A proline set within a helix marks this site on bacterial lactoylglutathione lyase. Beside it lie alanines and leucines, bordered by charged side chains, and a 63-residue minibinder is modelled against them. All structures and binding changes here come from computation, with nothing measured in a lab.

Target sequence: MIHHVSVGTNDVDRARAFYDPLMALLGYRNVRDYPHSLDYGVTDVVFCVETPVNGERASAGNGVHICFEAADRETVREFYRLALKLGGTDEGAPGTRPNYDAHYYGAFVRDPDGNKIEAVTFVAK

Starting binder: RVRFSEPFRALVAALERAMGDEEDMRVVFPNLEDEDGNRARWELELTRDPDTGEYRLKATRLN

Computed backbone of the complex, before any changes:
């Protein structure tokens, strides 16, 4: 089991405006009060957004994405809609993808730093 | 009247910016924390008066 994942940002305040509402939609909160990083979870941190420790610019890895579980299909649709309004970009509208899994329902966006993210549910409704 | 923490005010500000020219936005958040530390499912409905530009927030606890 992965304990947590971290992605990079070049602007923590911009990332906060994007991720705070999306993480809240998924039932997470920023569980630490640090000005230079975002640390989301329910009790323990599971997803972080921060500036790179080495001081160089953050970049997204080609072919990398982070997938979040959503409670139902409506949450996947809301994730996508809200992410686009919050400054994300489209990488795949909500829908089924039969080549993945018969019950798959998911959507893809990029955050303002170019990190690809996904919300998915395998619940039929 | 429910009071919310400072992170709640930041959340609302982000939603106001996300509204853009829309007059109404409704989002359900499954786990928002109030000022007493209680977490509940909340529907936030933001409306903007098209004539004055004033935002109004209606927060409804769903559980």
């Amino acid at each position: 089991m992965i304990h947590h994942v971290s992605v990079g940002t070049n602007d923590v305040d911009r990332a906060r405006a994007f991720y705070d509402p999306l993480m809240a939609l998924l039932g997470y909160r920023n569980v630490r009060d640090y000005p230079h990083s975002l640390d989301y979870g329910v009790t323990d941190v599971v997803f972080c957004v921060e500036t790179p420790v080495n001081g160089e610019r953050a970049s997204a890895g080609n072919g990398v994405h982070i997938c979040f579980e959503a409670a139902d299909r409506e949450t996947v649709r809301e994730f996508y809609r809200l992410a686009l309004k919050l400054g994300g970009t489209d990488e795949g509208a909500p829908g089924t993808r039969p080549n993945y899994d018969a019950h798959y329902y998911g959507a893809f966006v990029r955050d303002p730093d170019g990190n690809k993210i996904e919300a998915v549910t395998f619940v039929a409704k | 009247r429910v009071r919310f923490s400072e992170p709640f005010r930041a959340l609302v500000a982000a939603l106001e910016r996300a509204m853009g020219d829309e007059e109404d936005m409704r989002v359900v958040f499954p786990n928002l924390e109030d000022e007493d530390g209680n977490r509940a499912r909340w529907e936030l409905e933001l409306t903007r008066d098209p004539d004055t530009g004033e935002y109004r927030l209606k927060a409804t606890r769903l559980n």

The binder's first helix lies against target A17, P21, L82, K85 and L86, while its first strand and neighboring loops reach A24, L25, G27 and K85. Substitutions are always in the binder. Each variant is compared with the working design, the best so far, which is initially the starting binder.

## Variant 1: L11I

Binder L11, in the first helix, rests on target P21. Does the binder attach better after L11I?

Prediction: No, about as before. I11 touches target D20 as well as P21, but binder N31 loses its hydrogen bond and packing with target G27. Gain and loss may cancel, and L11 stays.

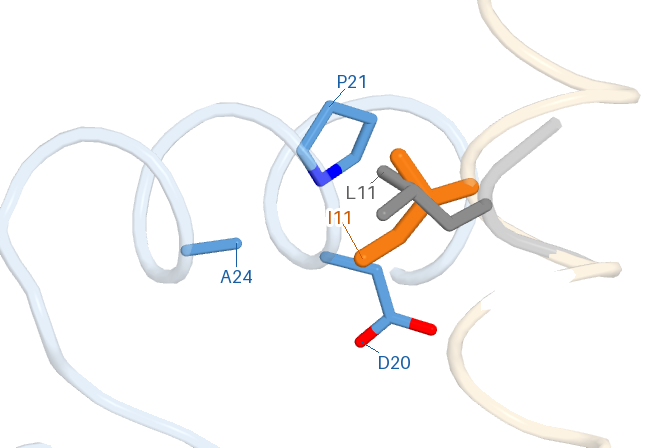
L11I near target D20, P21 and A24, with the old side chain gray, the new one orange and target residues blue. Each close-up shows one of several predicted models, with close polar atoms joined by dashes; only those that persist from model to model count as bonds in the text.

## Variant 2: A18D+E22W+N31H

Helix residue A18 packs against target K85 and L86. In the loops, binder E22 forms a salt bridge with K85, and N31 hydrogen-bonds to the backbone of target G27. Would A18D+E22W+N31H disrupt binding?

Prediction: Yes, severely. No reliable bound arrangement emerges. Placing a charge beside leucine, removing a salt bridge and altering a hydrogen-bond partner could each contribute.

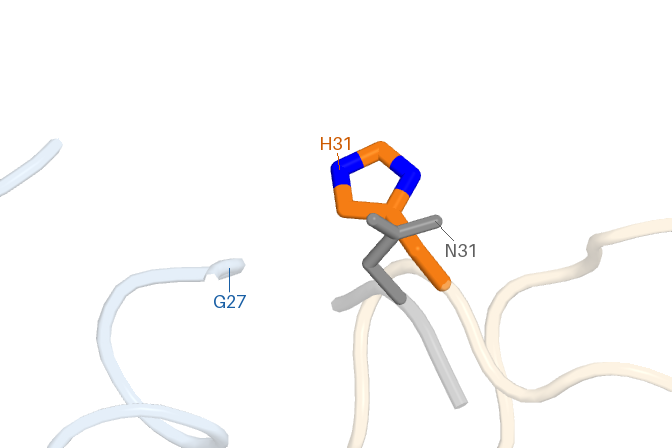
N31H near target G27, overlaid on the earlier design's pose.

## Variant 3: A14L+E22P+L32V

Binder A14 sits on target A17 and P21, E22 pairs with target K85, and L32, in the second strand, grazes target A24. Does A14L+E22P+L32V undermine the working design?

Prediction: Yes, badly. The binder's placement becomes uncertain. Proline removes a charge and restricts the loop, and leucine may crowd position 14, but their effects cannot be separated.

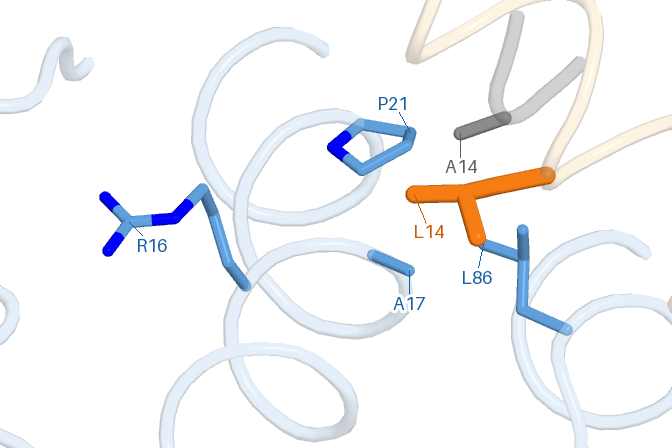
A14L near target R16, A17, P21 and L86, overlaid on the earlier design's pose.

## Variant 4: M25E

Binder M25, in the first strand, leans on target K85. Does M25E improve attachment?

Prediction: No, it is much the same. E25 forms salt bridges with target R81 and K85, and binder L11 and R17 gain contacts. However, binder L15 leaves target L82, A18 leaves L86, and N31 loses its hydrogen bond. The new charge pairs seem only to offset these losses, so M25 stays.

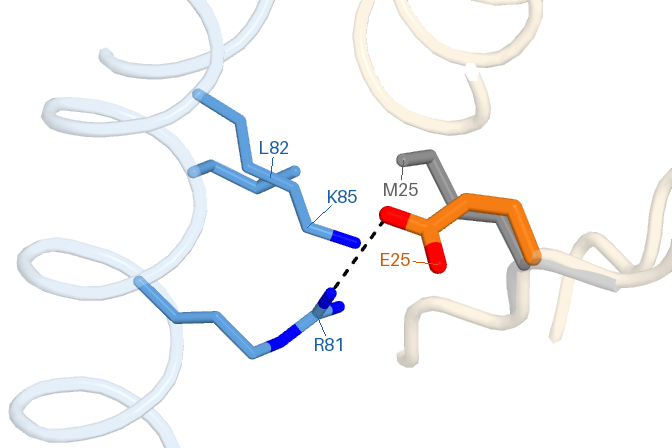
M25E near target R81, L82 and K85.

## Variant 5: A18S

The methyl group of binder A18 meets target K85 and L86. Would A18S disrupt binding?

Prediction: Yes, binding is weaker. The model finds no dependable pose. A hydroxyl probably suits this largely nonpolar spot poorly, because it must shed water and may find no partner.

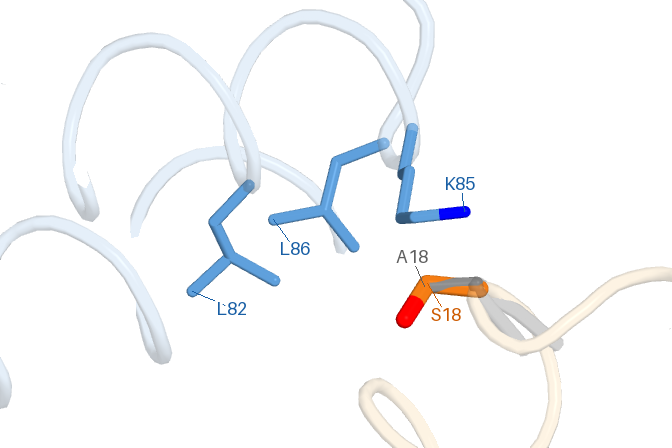
A18S near target L82, K85 and L86.

## Variant 6: E33T

Binder E33, in the second strand, only brushes target R29. Does E33T undermine the working design?

Prediction: No, it keeps pace. T33 is just as marginal a contact, suggesting that the negative charge contributes little here. The substitution is not kept.

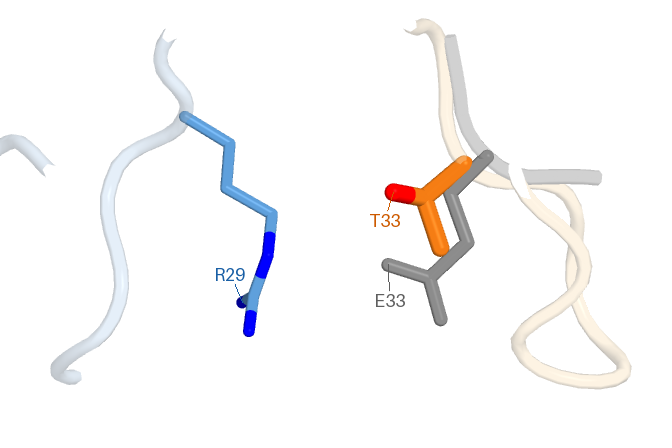
E33T near target R29.

## Variant 7: P30L

Binder P30, in the loop after the first strand, nestles against target L25 and G27. Does the binder attach better after P30L?

Prediction: No, it attaches less well. Its position on the target is now unclear. Leucine is also nonpolar, so the likely loss is proline's compact shape or its hold on the loop backbone.

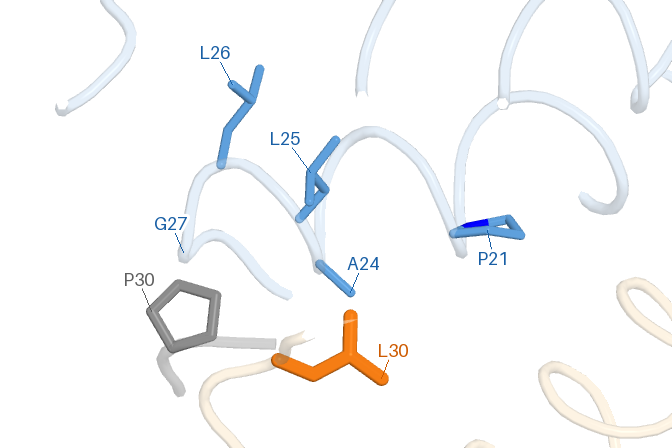
P30L near target P21, A24, L25, L26 and G27, overlaid on the earlier design's pose.

## Variant 8: V27L

From the first strand, binder V27 only skims target L25, E78, R81 and L82. Would V27L disrupt binding?

Prediction: No, it enhances binding. L27 packs against target E78 and L82, and binder L11 picks up target A24. The longer side chain plausibly fills a gap that valine leaves open. This becomes the working design.

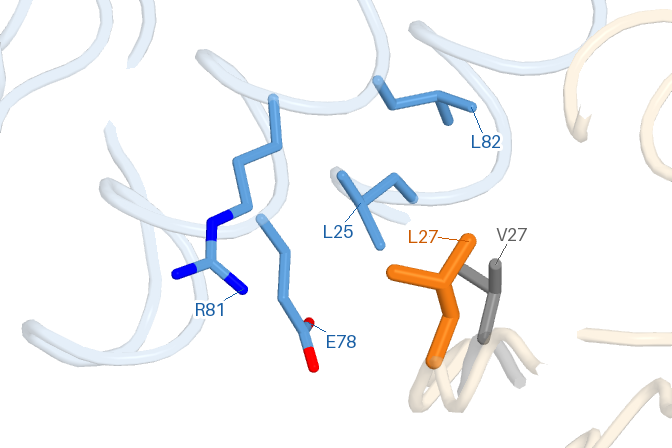
V27L near target L25, E78, R81 and L82.

## Variant 9: L11V

Binder L11 now touches target P21 and A24. Does L11V undermine the working design?

Prediction: Yes, it sets binding back. V11 keeps P21 but loses A24, although binder A14 settles closer to P21. Valine seems too short to cover this stretch of the target helix.

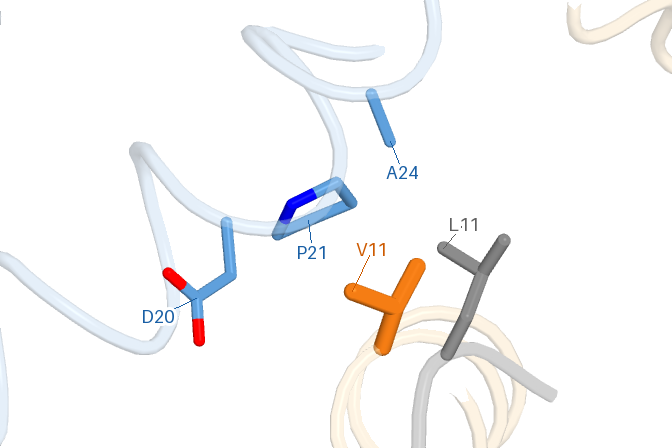
L11V near target D20, P21 and A24.

## Variant 10: F29R

Binder F29, in the first strand, covers target A24 and L25. Is attachment better after F29R?

Prediction: No, it is far poorer. No convincing complex forms in the model. Arginine trades an aromatic ring for a charge, which is probably costly against two nonpolar residues.

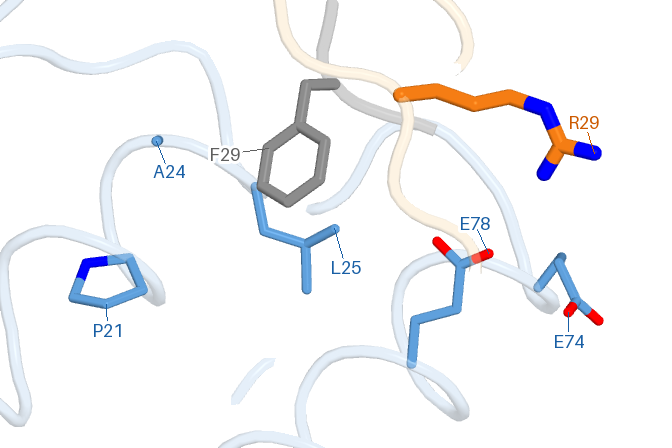
F29R near target P21, A24, L25, E74 and E78, overlaid on the earlier design's pose.

## Variant 11: V28T

Binder V28, also in the first strand, lightly touches target L25 and E78. Would V28T disrupt binding?

Prediction: No, binding looks undisturbed. T28 makes a backbone hydrogen bond to E78 without evident benefit. Threonine's similar shape may explain the tolerance, and V28 stays for now.

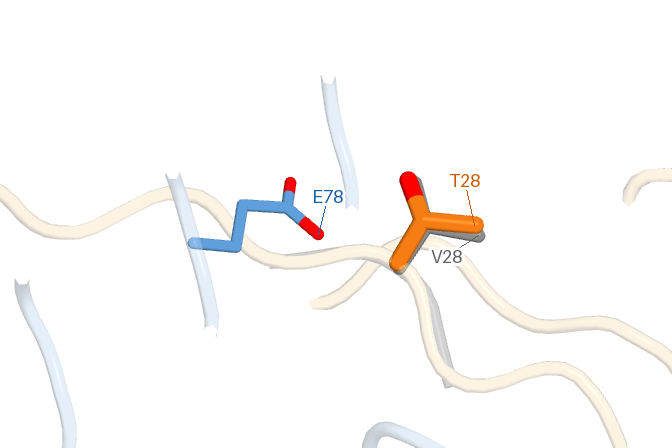
V28T near target E78.

## Variant 12: A14I+E22D+V28T

Binder A14 now just grazes target P21, E22 pairs with target K85, and V28 skims target L25 and E78. Does A14I+E22D+V28T undermine the working design?

Prediction: No, it holds level. I14 packs on target A17 and P21, while T28 remains peripheral. The shorter D22 has no lasting contact, binder E23 takes over the K85 salt bridge, and binder L11 loses target A24. These shifts may balance, and none of the substitutions is adopted here.

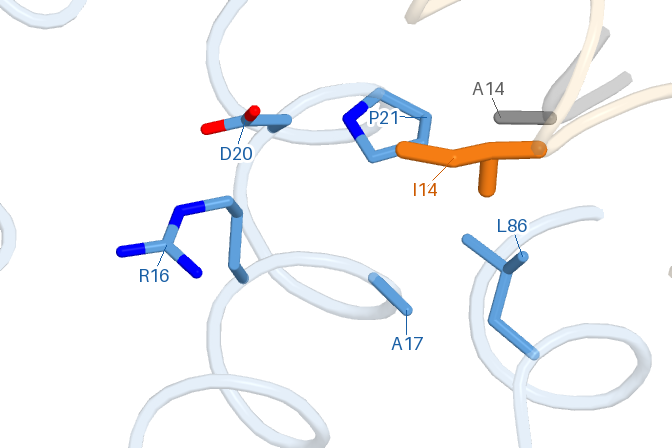
A14I near target R16, A17, D20, P21 and L86.

## Variant 13: F8V+A14I+V28T

Binder F8, in the first helix, has no consistent target contact. A14 grazes target P21, and V28 skims target L25 and E78. Does the binder attach better after F8V+A14I+V28T?

Prediction: Yes, it does. I14 packs on target A17 and P21, and binder L15 also reaches P21. V8 stays off the target and T28 hardly touches it. Fuller coverage of P21 is a plausible cause, but neither A14I nor F8V is tested alone. All three substitutions enter the working design.

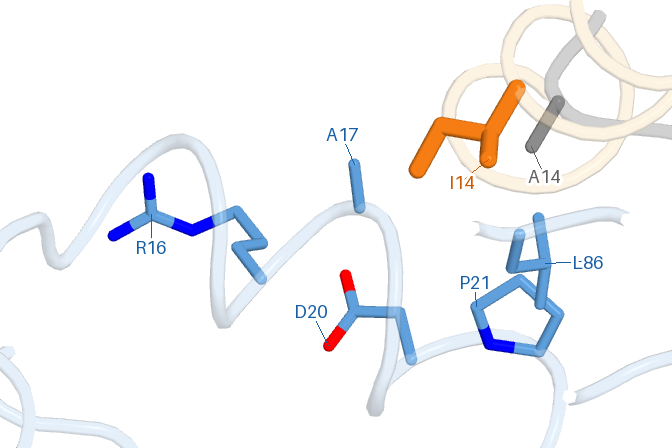
A14I near target R16, A17, D20, P21 and L86.

## Variant 14: L11E+L27M+F29Y

Binder L11 rests on target P21, L27 on L25, E78 and L82, and F29 on A24 and L25. Would L11E+L27M+F29Y disrupt binding?

Prediction: Yes, heavily. The model cannot place the binder with confidence. A charge near target D20, a more flexible side chain at 27 and a hydroxyl beside nonpolar residues are all possible causes.

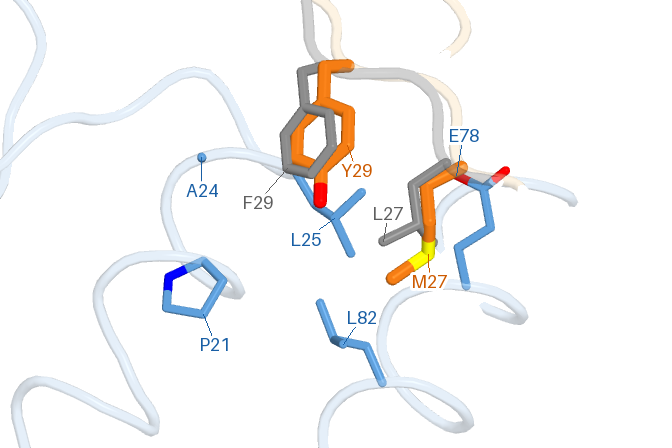
L27M+F29Y near target P21, A24, L25, E78 and L82.

## Variant 15: L11I

Binder L11 still rests on target P21, now with I14 a helical turn away. Does L11I undermine the working design?

Prediction: No, it builds on it. I11 touches target D20 and P21, as in variant 1, but this time binder N31 keeps its hold on target G27. The same substitution can evidently fare differently once its surroundings change. It joins the working design.

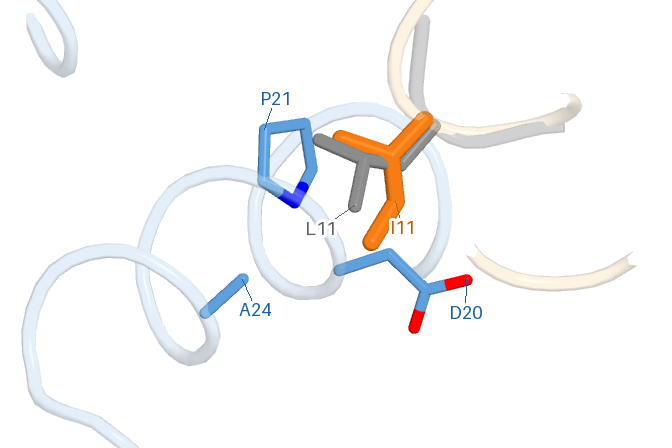
L11I near target D20, P21 and A24.

## Variant 16: E22L+M25Y+P30V

Binder E22 now bridges target R81 and K85, M25 leans on K85, and P30 meets target L25 and G27. Does E22L+M25Y+P30V improve attachment?

Prediction: No, the binder attaches far less well. No trustworthy pose remains. Lost salt bridges, added bulk at 25 and a loop without its proline may all play a part.

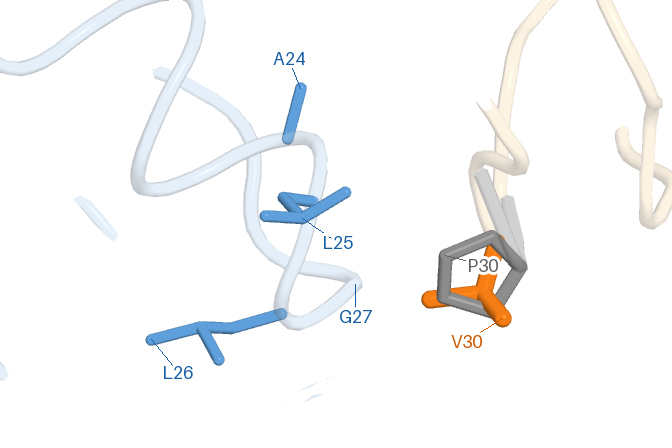
P30V near target A24, L25, L26 and G27, overlaid on the earlier design's pose.

## What the target asks of a binder

The best design is variant 15, carrying F8V+L11I+A14I+V27L+V28T. Its modelled interface is confident, and it is predicted to bind far better than the starting binder.

Final binder: RVRFSEPVRAIVAILERAMGDEEDMRLTFPNLEDEDGNRARWELELTRDPDTGEYRLKATRLN

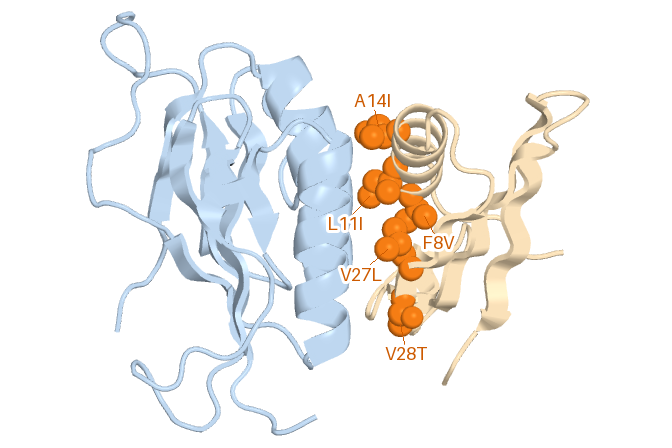
The final complex, with the target pale blue, the binder pale orange and side chains that differ from the start as orange spheres.

The predictions favor nonpolar side chains that fit closely against the target's helices. Binder I11, I14 and L15 surround target P21, though isoleucine at 11 helps only in the later background. Leucine at 27 reaches target L25, E78 and L82, and F29 covers A24 and L25.

Around this core, the predictions favor keeping alanine at 18, proline at 30, N31 for its hydrogen bond to target G27, and an acidic residue facing target R81 and K85. The evidence for N31 and E22 is less direct, since both are only changed alongside other residues. Positions 25, 28 and 33 tolerate the single polar substitutions tried, but their new salt bridges or hydrogen bonds, where formed, bring no predicted gain.

The predictions argue against shortening position 11 to valine, adding a hydroxyl at 18, putting a charge at 29 or replacing the proline at 30.